Biochemist: Which surface of the target does this binder cover?

Structural biologist: A largely helical face of the Planctomycetota damage-inducible protein DinB, with hydrophobic side chains bordered by charged ones. All structures and binding effects here are inferred by computation, not observed.

Biochemist: The target sequence is MDSITLIRETHCWMRWLTGRTLDAASALPDADFRREFPIGSGSVHGTLTHLLGAERIWMNAIHGNATAVMASTEEFPSIDSIRNGWPVIRGAWDTYLSQLTDDECSRVIMRVRDGKEVRQLVRDIVVQLPTHALYHNAQMSFMFRQMGHSLPDSSWILWRREQLAQTK

The starting binder, 83 residues long, is GDDEYFELLLLMIQVQMELAENAGDDEKMKKAKEEFEELYDEVKEFKKNLDKYSEDEIEKFYDEAMMRMMEIMDEIYEDEEFQ

The predicted pose of the binder on its target:
């Protein structure tokens, strides 16, 4: 599989993974959704908000907008607000990924962080988002288990098996 | 086949090495770069020899490698969206 196709498939996997976690989170009592843990962004609520926020921040960074504000739980106070806010962000990502090329993957984004210039390849950003989602989903899996619940298996291997079974 | 499952894992680890290298020269980032490189080499070698392993061995190795990647990430990602 070429790198652009792999990146696109990986983002489809990320959407499936976070969608299944959103569904599981919707079934939680509100107190469990907000329960604080000493990991991640504090709670299932905080961690889902952080995942949405990362996708928004990086889409803005790719388009040269350094003034984007990280999502907060005040901006997204409920599971419904997260679910309703994510589609517009992901629509922008869909458009961008449909036009992604090897040349665009080689583009360097210049950002300022703590008074220093930071150089980041577009390729690294577009691969990091699914990796970041996997990382935080593992943290949420721990939170669910501490509360007596579980998240479904949303691994890349399982997703690929399901996609290949559907290609008829 | 099983080979394509490892294409993503190798790409993710490679990107982690690059992000750690670009983040700075402190000892924590240097150690993380070395750990990601070691993991990358282990995964690449395992992938070259997939025909020697059962499906259960392949899935176990994949899961352990993913877990190891995320453990290294946890050492350096304490308070940021990887930035």
């Amino acid at each position: 599989m070429d790198s652009i196709t792999l990146i696109r498939e990986t983002h489809c996997w990320m959407r499936w993974l976070t969608g299944r976690t959103l569904d599981a989170a919707s079934a939680l009592p509100d107190a469990d959704f907000r329960r604080e843990f000493p990991i991640g962004s504090g709670s299932v609520h905080g961690t889902l908000t952080h995942l949405l926020g990362a996708e928004r921040i990086w889409m803005n960074a790719i388009h040269g907008n350094a003034t984007a504000v990280m999502a907060s739980t005040e901006e997204f106070p409920s599971i419904d607000s997260i679910r309703n806010g994510w589609p517009v962000i992901r629509g922008a990502w869909d458009t961008y990924l449909s036009q992604l090329t090897d040349d665009e993957c080689s583009r360097v984004i210049m950002r300022v962080r703590d008074g220093k210039e930071v150089r980041q390849l577009v390729r690294d950003i577009v691969v990091q988002l699914p990796t970041h989602a996997l990382y935080h989903n593992a943290q949420m899996s721990f939170m669910f288990r501490q509360m007596g619940h579980s998240l479904p298996d949303s691994s890349w291997i399982l997703w690929r098996r399901e996609q290949l079974a559907q290609t008829k | 086949g099983d080979d394509e499952y490892f294409e993503l894992l190798l790409l993710m680890i490679q990107v982690q090495m690059e992000l750690a290298e670009n983040a700075g020269d402190d000892e924590k980032m240097k150690k993380a770069k070395e750990e990601f490189e070691e993991l990358y080499d282990e995964v690449k070698e395992f992938k070259k020899n997939l025909d020697k392993y059962s499906e259960d061995e392949i899935e176990k190795f994949y899961d352990e490698a993913m877990m190891r990647m995320m453990e290294i990430m946890d050492e350096i990602y304490e308070d940021e969206e990887f930035q």

Each trial edits the parent, the best design so far. Edited residues are the binder's, and the partners they touch are the target's.

First comes phenylalanine in place of Met12, which packs against Trp13, Pro130 and Thr131, with glutamate in place of Asp63, which has no steady partner. Verdict?

Structural biologist: Detrimental, by prediction. Phe12 trades Thr131 for Val127, while Glu63 finds no partner. A rigid ring may fit less well than flexible methionine.

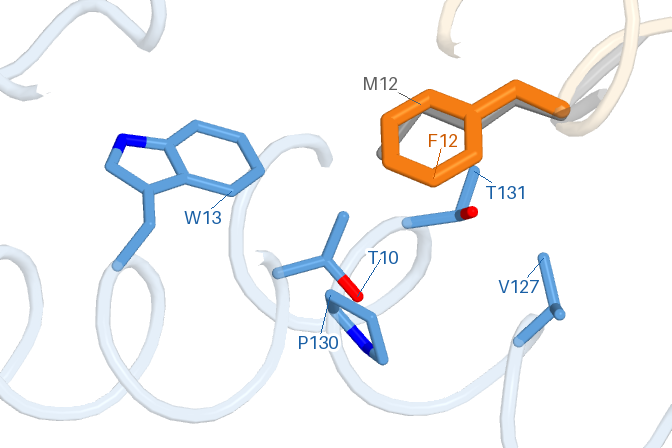
Phenylalanine in place of Met12 near Trp13, Val127 and Thr131, with the old side chain gray, the new one orange and target residues blue. In every panel, a dashed line is a polar contact in that particular model; the text goes by what most predictions agree on, which may be fewer bonds.

Biochemist: Does tyrosine in place of Leu8, with arginine in place of Gln83, impair binding? Leu8 contacts Thr10, Trp13 and Trp156; Gln83 contacts Trp58 and Arg113.

Structural biologist: Yes, severely, in the prediction. No reliable pose emerges. Tyrosine may crowd the leucine's site, or arginine may repel Arg113.

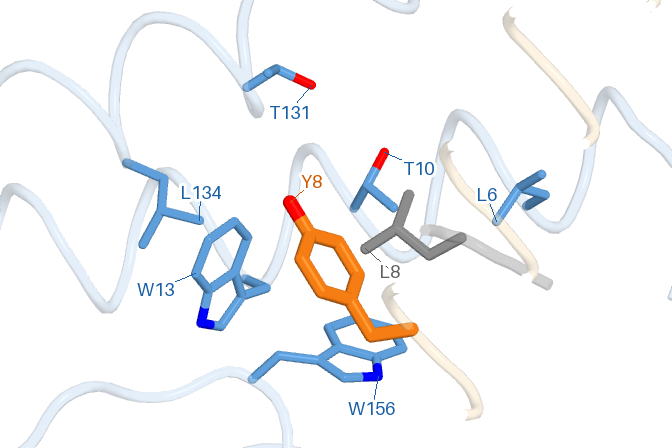
Tyrosine in place of Leu8, near Thr10, Trp13 and Trp156.

Biochemist: Say what leucine in place of Glu4 and tyrosine in place of Val15 do. Glu4 forms a salt bridge with Arg160; Val15 rests on Asp124 and Val127.

Structural biologist: They greatly loosen the modelled interaction, leaving the pose uncertain. Leucine cannot form that bridge, and tyrosine may be too bulky.

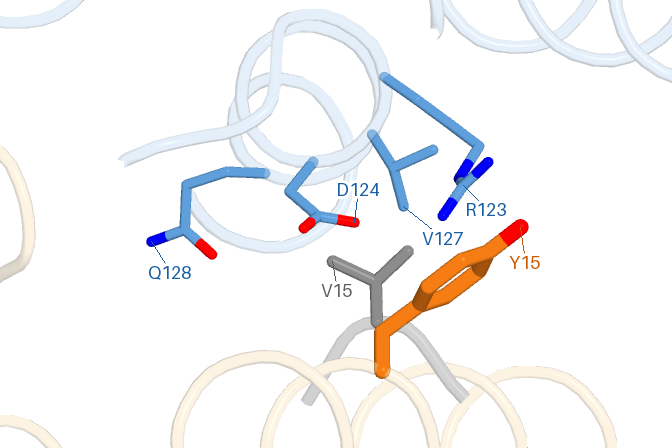
Tyrosine in place of Val15, near Asp124 and Val127.

Biochemist: Your verdict on glutamine in place of Glu18 and valine in place of Glu59? Glu18 pairs with Arg123 but lies against like-charged Asp124; Glu59 pairs with Arg161.

Structural biologist: Predicted to be detrimental. Gln18 only grazes Asp124, and Val59 brushes Ile157 and Arg161. Losing both salt bridges is the likely cost.

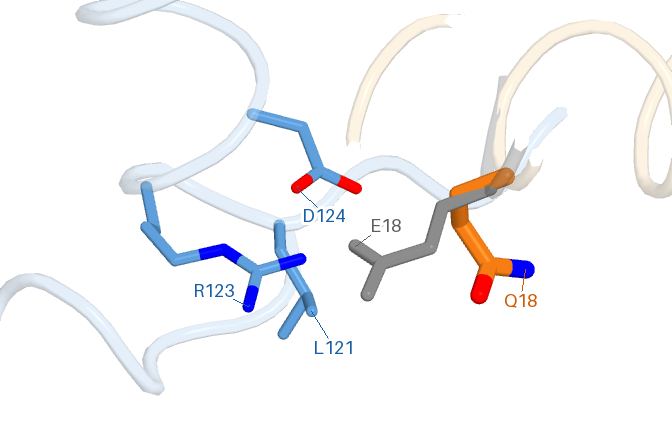
Glutamine in place of Glu18, near Arg123 and Asp124.

Biochemist: Tyr5 lies against Ile157 and Arg160, while Glu81 skims His50 and Trp58. Is binding impaired by lysine in place of Tyr5 and tyrosine in place of Glu81?

Structural biologist: Yes, the predicted loss is large, with no dependable placement. Lysine gives up aromatic packing and may repel Arg160.

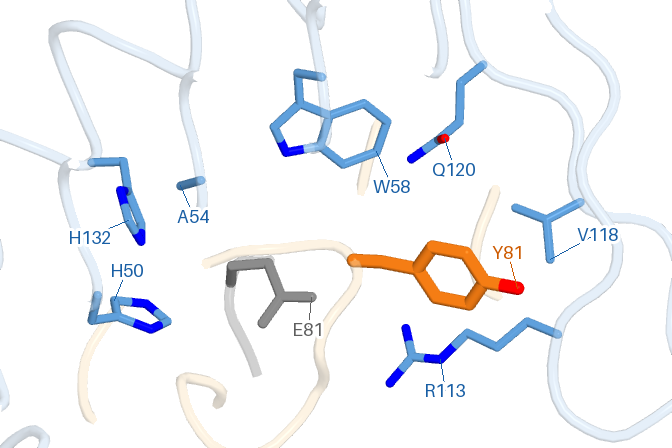
Tyrosine in place of Glu81, laid onto the parent's pose near His50 and Trp58.

Biochemist: What about leucine in place of Glu7, which grazes Met1 and Leu6, and tyrosine in place of Glu18, the partner of Arg123?

Structural biologist: The computed interaction loosens sharply and its geometry is unclear. Tyrosine's inability to form a salt bridge may contribute.

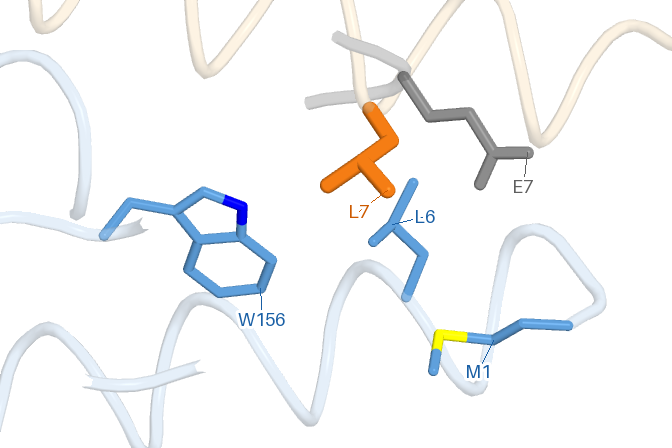
Leucine in place of Glu7, near Met1 and Leu6.

Biochemist: Verdict on alanine in place of Leu19, which packs against Gln128, and serine in place of the lightly engaged Glu81?

Structural biologist: Highly detrimental, as modelled, with no convincing complex. Alanine may be too short to cover Gln128.

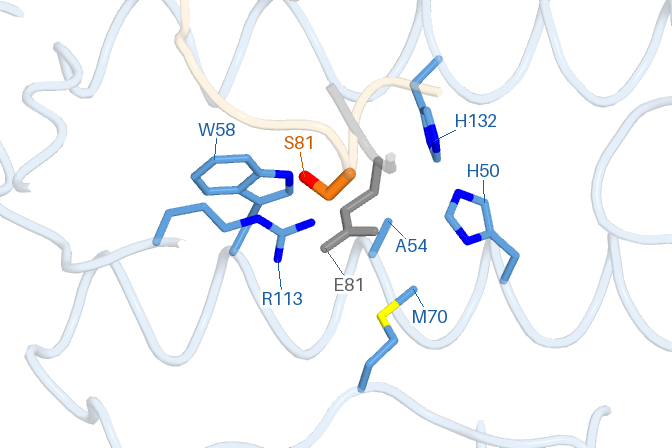
Serine in place of Glu81, near His50 and Trp58.

Biochemist: Does binding suffer with threonine in place of Leu8, beside Trp13 and Trp156, and isoleucine in place of Glu80, which pairs with Arg113?

Structural biologist: Yes, it is expected to suffer badly, and the pose is unresolved. Threonine offers less hydrophobic surface, and isoleucine has no charge.

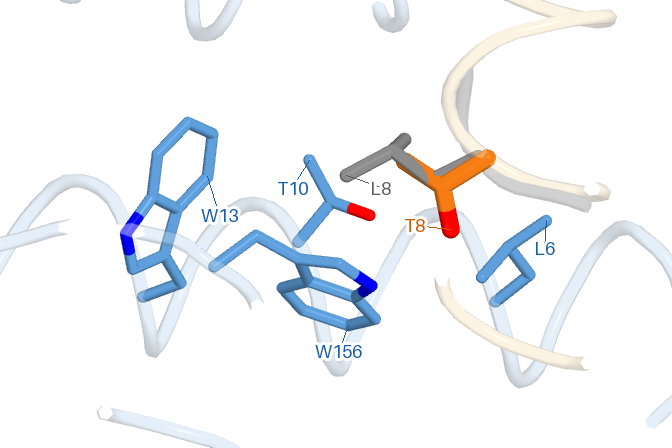
Threonine in place of Leu8, laid onto the parent's pose near Trp13 and Trp156.

Biochemist: Describe the effect of aspartate in place of Glu59, the partner of Arg161, and histidine in place of Glu81, near His50 and Trp58.

Structural biologist: A much looser predicted interaction, without a trustworthy pose. Aspartate keeps the charge but may lack the reach.

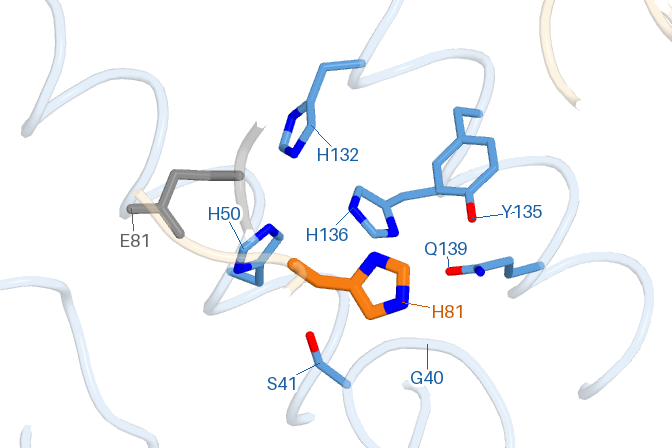
Histidine in place of Glu81, laid onto the parent's pose near His50, His132 and Tyr135.

Biochemist: And the verdict on glutamine in place of Tyr5, against Ile157 and Arg160, with aspartate in place of Gln83, against Trp58 and Arg113?

Structural biologist: Strongly detrimental, by computation, with the binder's position in doubt. Both new residues probably pack poorly on hydrophobic partners.

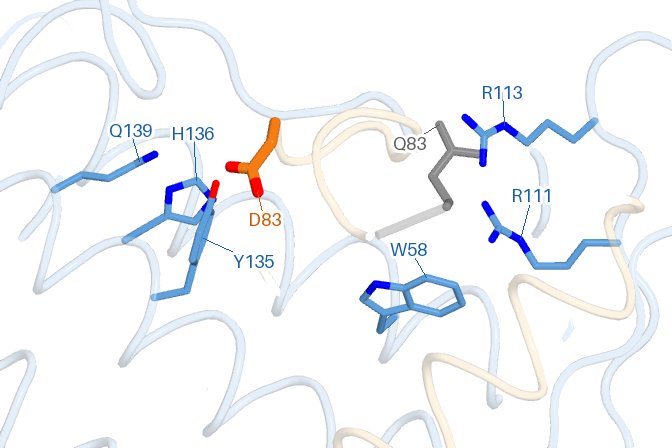
Aspartate in place of Gln83, laid onto the parent's pose near Trp58, Arg111 and Arg113.

Biochemist: Do alanine in place of Val15 and tryptophan in place of Tyr62 impair binding? Val15 touches Asp124 and Val127; Tyr62 touches Ile157.

Structural biologist: Yes, predicted binding falls steeply. Ala15 keeps its partners, and Trp62 adds Trp156. Elsewhere, the binder's Gln16 gains a hydrogen bond to Thr131, but its Glu4 loses Arg160 and its Met12 swaps Trp13 and Pro130 for Thr10 and Val127. The first helix seems to settle less favorably.

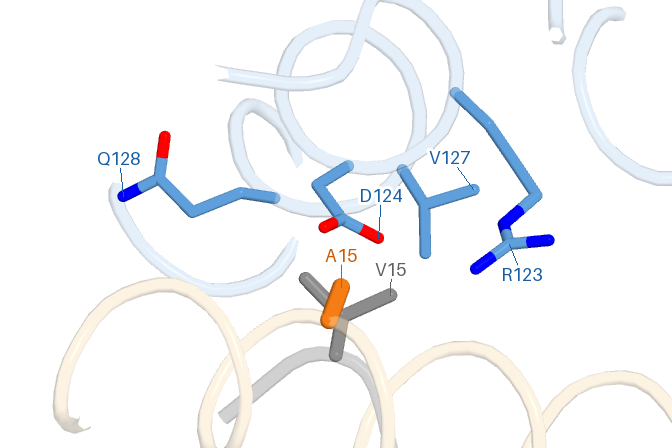
Alanine in place of Val15, near Asp124 and Val127.

Biochemist: What follows from valine in place of Ile76, which has no steady partner, and aspartate in place of Glu81, which skims His50 and Trp58?

Structural biologist: The modelled interaction weakens greatly. Val76 remains unengaged and Asp81 just brushes Arg113, so the contacts don't explain it.

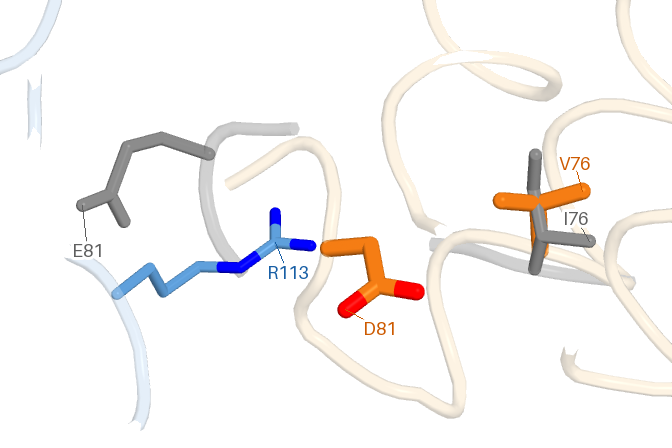
Aspartate in place of Glu81 and valine in place of Ile76, with the parent laid onto the new pose and Arg113 drawn.

Biochemist: Verdict on glycine in place of Met12, against Trp13, Pro130 and Thr131, and glutamine in place of Glu80, paired with Arg113?

Structural biologist: Very detrimental, by prediction, with no credible pose. Glycine removes packing and may destabilize the helix; glutamine forfeits the salt bridge.

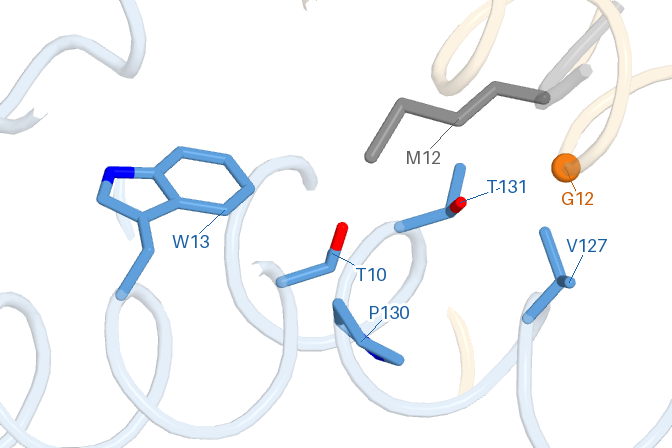
Glycine in place of Met12, laid onto the parent's pose near Trp13, Pro130 and Thr131.

Biochemist: Tyr5 and Tyr62 both touch Ile157. Does glutamine in place of Tyr5, with isoleucine in place of Tyr62, hurt binding?

Structural biologist: Yes, heavily, in the model, and docking becomes uncertain. Ile157 may need those rings, though neither edit is isolated.

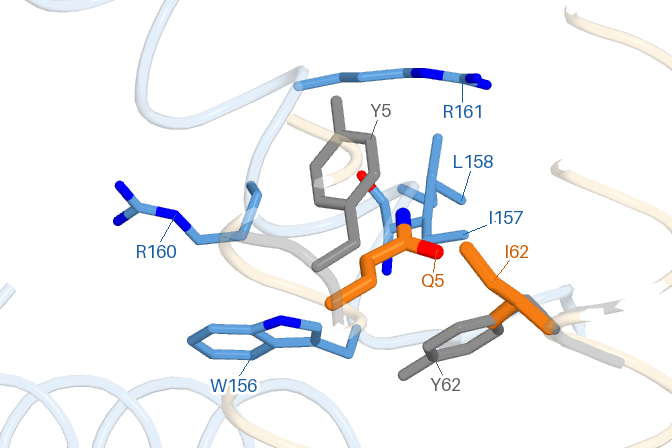
Glutamine in place of Tyr5 and isoleucine in place of Tyr62, laid onto the parent's pose near Ile157 and Arg160.

Biochemist: Say what happens with arginine in place of Leu8, beside Trp13 and Trp156, and tyrosine in place of Phe82, against Trp58 and Gln128.

Structural biologist: The predicted interaction loosens drastically, and no pose stands out. Burying a charge among tryptophans is probably costly.

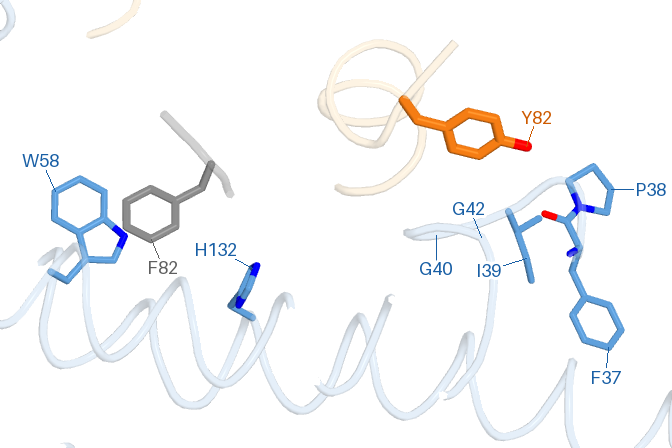
Tyrosine in place of Phe82, laid onto the parent's pose near Trp58 and His132.

Biochemist: Verdict on leucine in place of Phe82 and tyrosine in place of Gln83? Both old residues touch Trp58, with Phe82 also on Gln128 and Gln83 on Arg113.

Structural biologist: Beneficial, by prediction, so this becomes the parent. Leu82 only grazes His50, Arg113 and His132. Tyr83 packs against the target's Ala54, Ile57, Trp58, Met70 and His132, and hydrogen-bonds to Arg111 and, through backbone, to Trp58. That fit probably outweighs the binder's Met12 losing Pro130 and its Glu81 approaching like-charged Asp114, though leucine may help by making room.

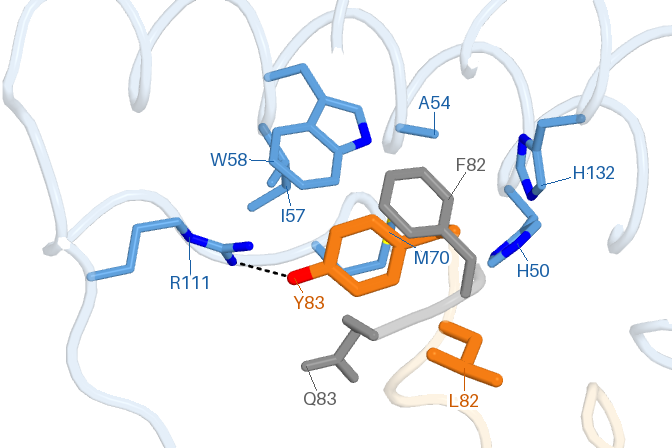
Tyrosine in place of Gln83 and leucine in place of Phe82, with the previous parent laid onto the new pose near Trp58, Arg111 and His132.

Biochemist: Do lysine in place of Glu7 and arginine in place of Glu18 impair binding? Glu7 brushes Met1 and Leu6; Glu18 sits between Arg123 and Asp124.

Structural biologist: No, predicted binding improves, and both carry forward into the new parent. Lys7 packs against Leu6. Arg18 gives up Arg123 but forms a salt bridge with Asp124, turning repulsion into attraction. Either edit may contribute.

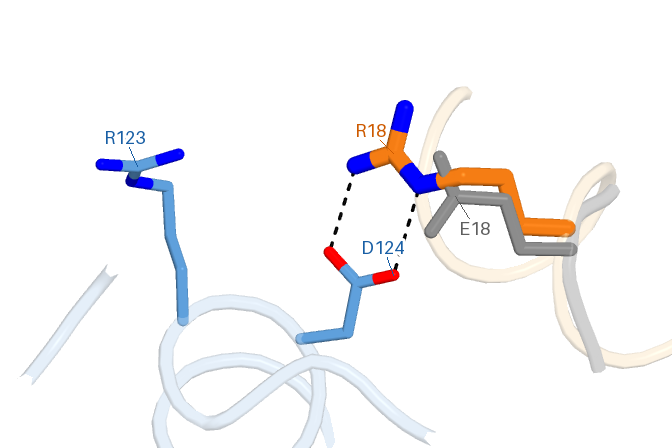
Arginine in place of Glu18, near Arg123 and Asp124.

Biochemist: What do serine in place of Lys7, now on Leu6, and glutamine in place of Tyr83, nestled among His50, Trp58 and their neighbors, do?

Structural biologist: They greatly loosen the computed interaction, leaving no reliable pose. With the binder's Phe82 already gone, the tail probably lacks an aromatic anchor, and serine may lose Leu6.

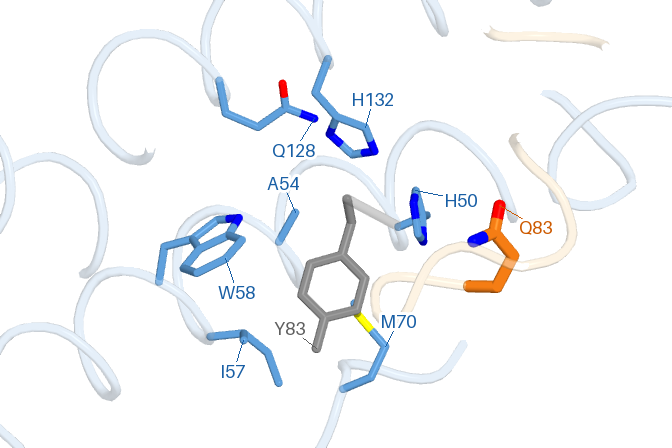
Glutamine in place of Tyr83, laid onto the parent's pose near His50, Trp58 and His132.

Biochemist: Which design is best overall?

Structural biologist: The one carrying Lys7, Arg18, Leu82 and Tyr83, whose interface is confidently predicted: GDDEYFKLLLLMIQVQMRLAENAGDDEKMKKAKEEFEELYDEVKEFKKNLDKYSEDEIEKFYDEAMMRMMEIMDEIYEDEELY

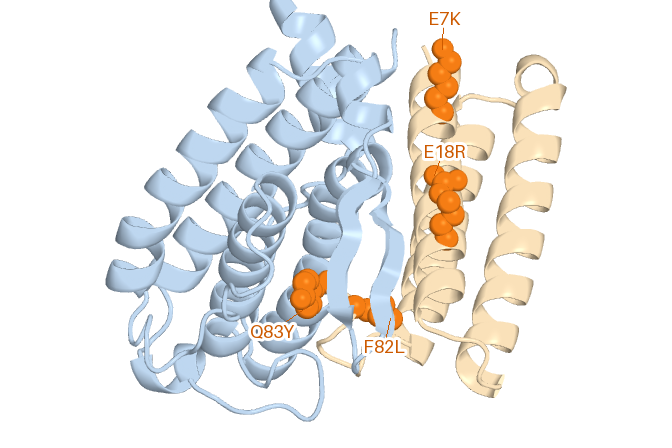
The final complex, with the target pale blue, the binder pale orange and side chains that differ from the start as orange spheres.

Biochemist: So what does this target want?

Structural biologist: The predictions favor a binder with tyrosine at 83, filling the site around the target's Trp58, and tyrosines at 5 and 62 against Ile157. They favor aliphatic side chains at binder positions 8, 12, 15 and 19, along the target's Trp156, Trp13, Val127 and Gln128. The binder's Met66, Met69, Met70 and Met73, never edited, cover Thr131, Leu134 and Tyr135.

At the edges, they favor binder glutamates at 4 and 59 facing Arg160 and Arg161, arginine at 18 facing Asp124, and lysine at 7 against Leu6. They argue against resizing or adding charge to the first helix's aliphatic contacts, dropping salt bridges without replacement, or leaving the tail without a ring. Since edits come in pairs, each single-position preference remains an inference.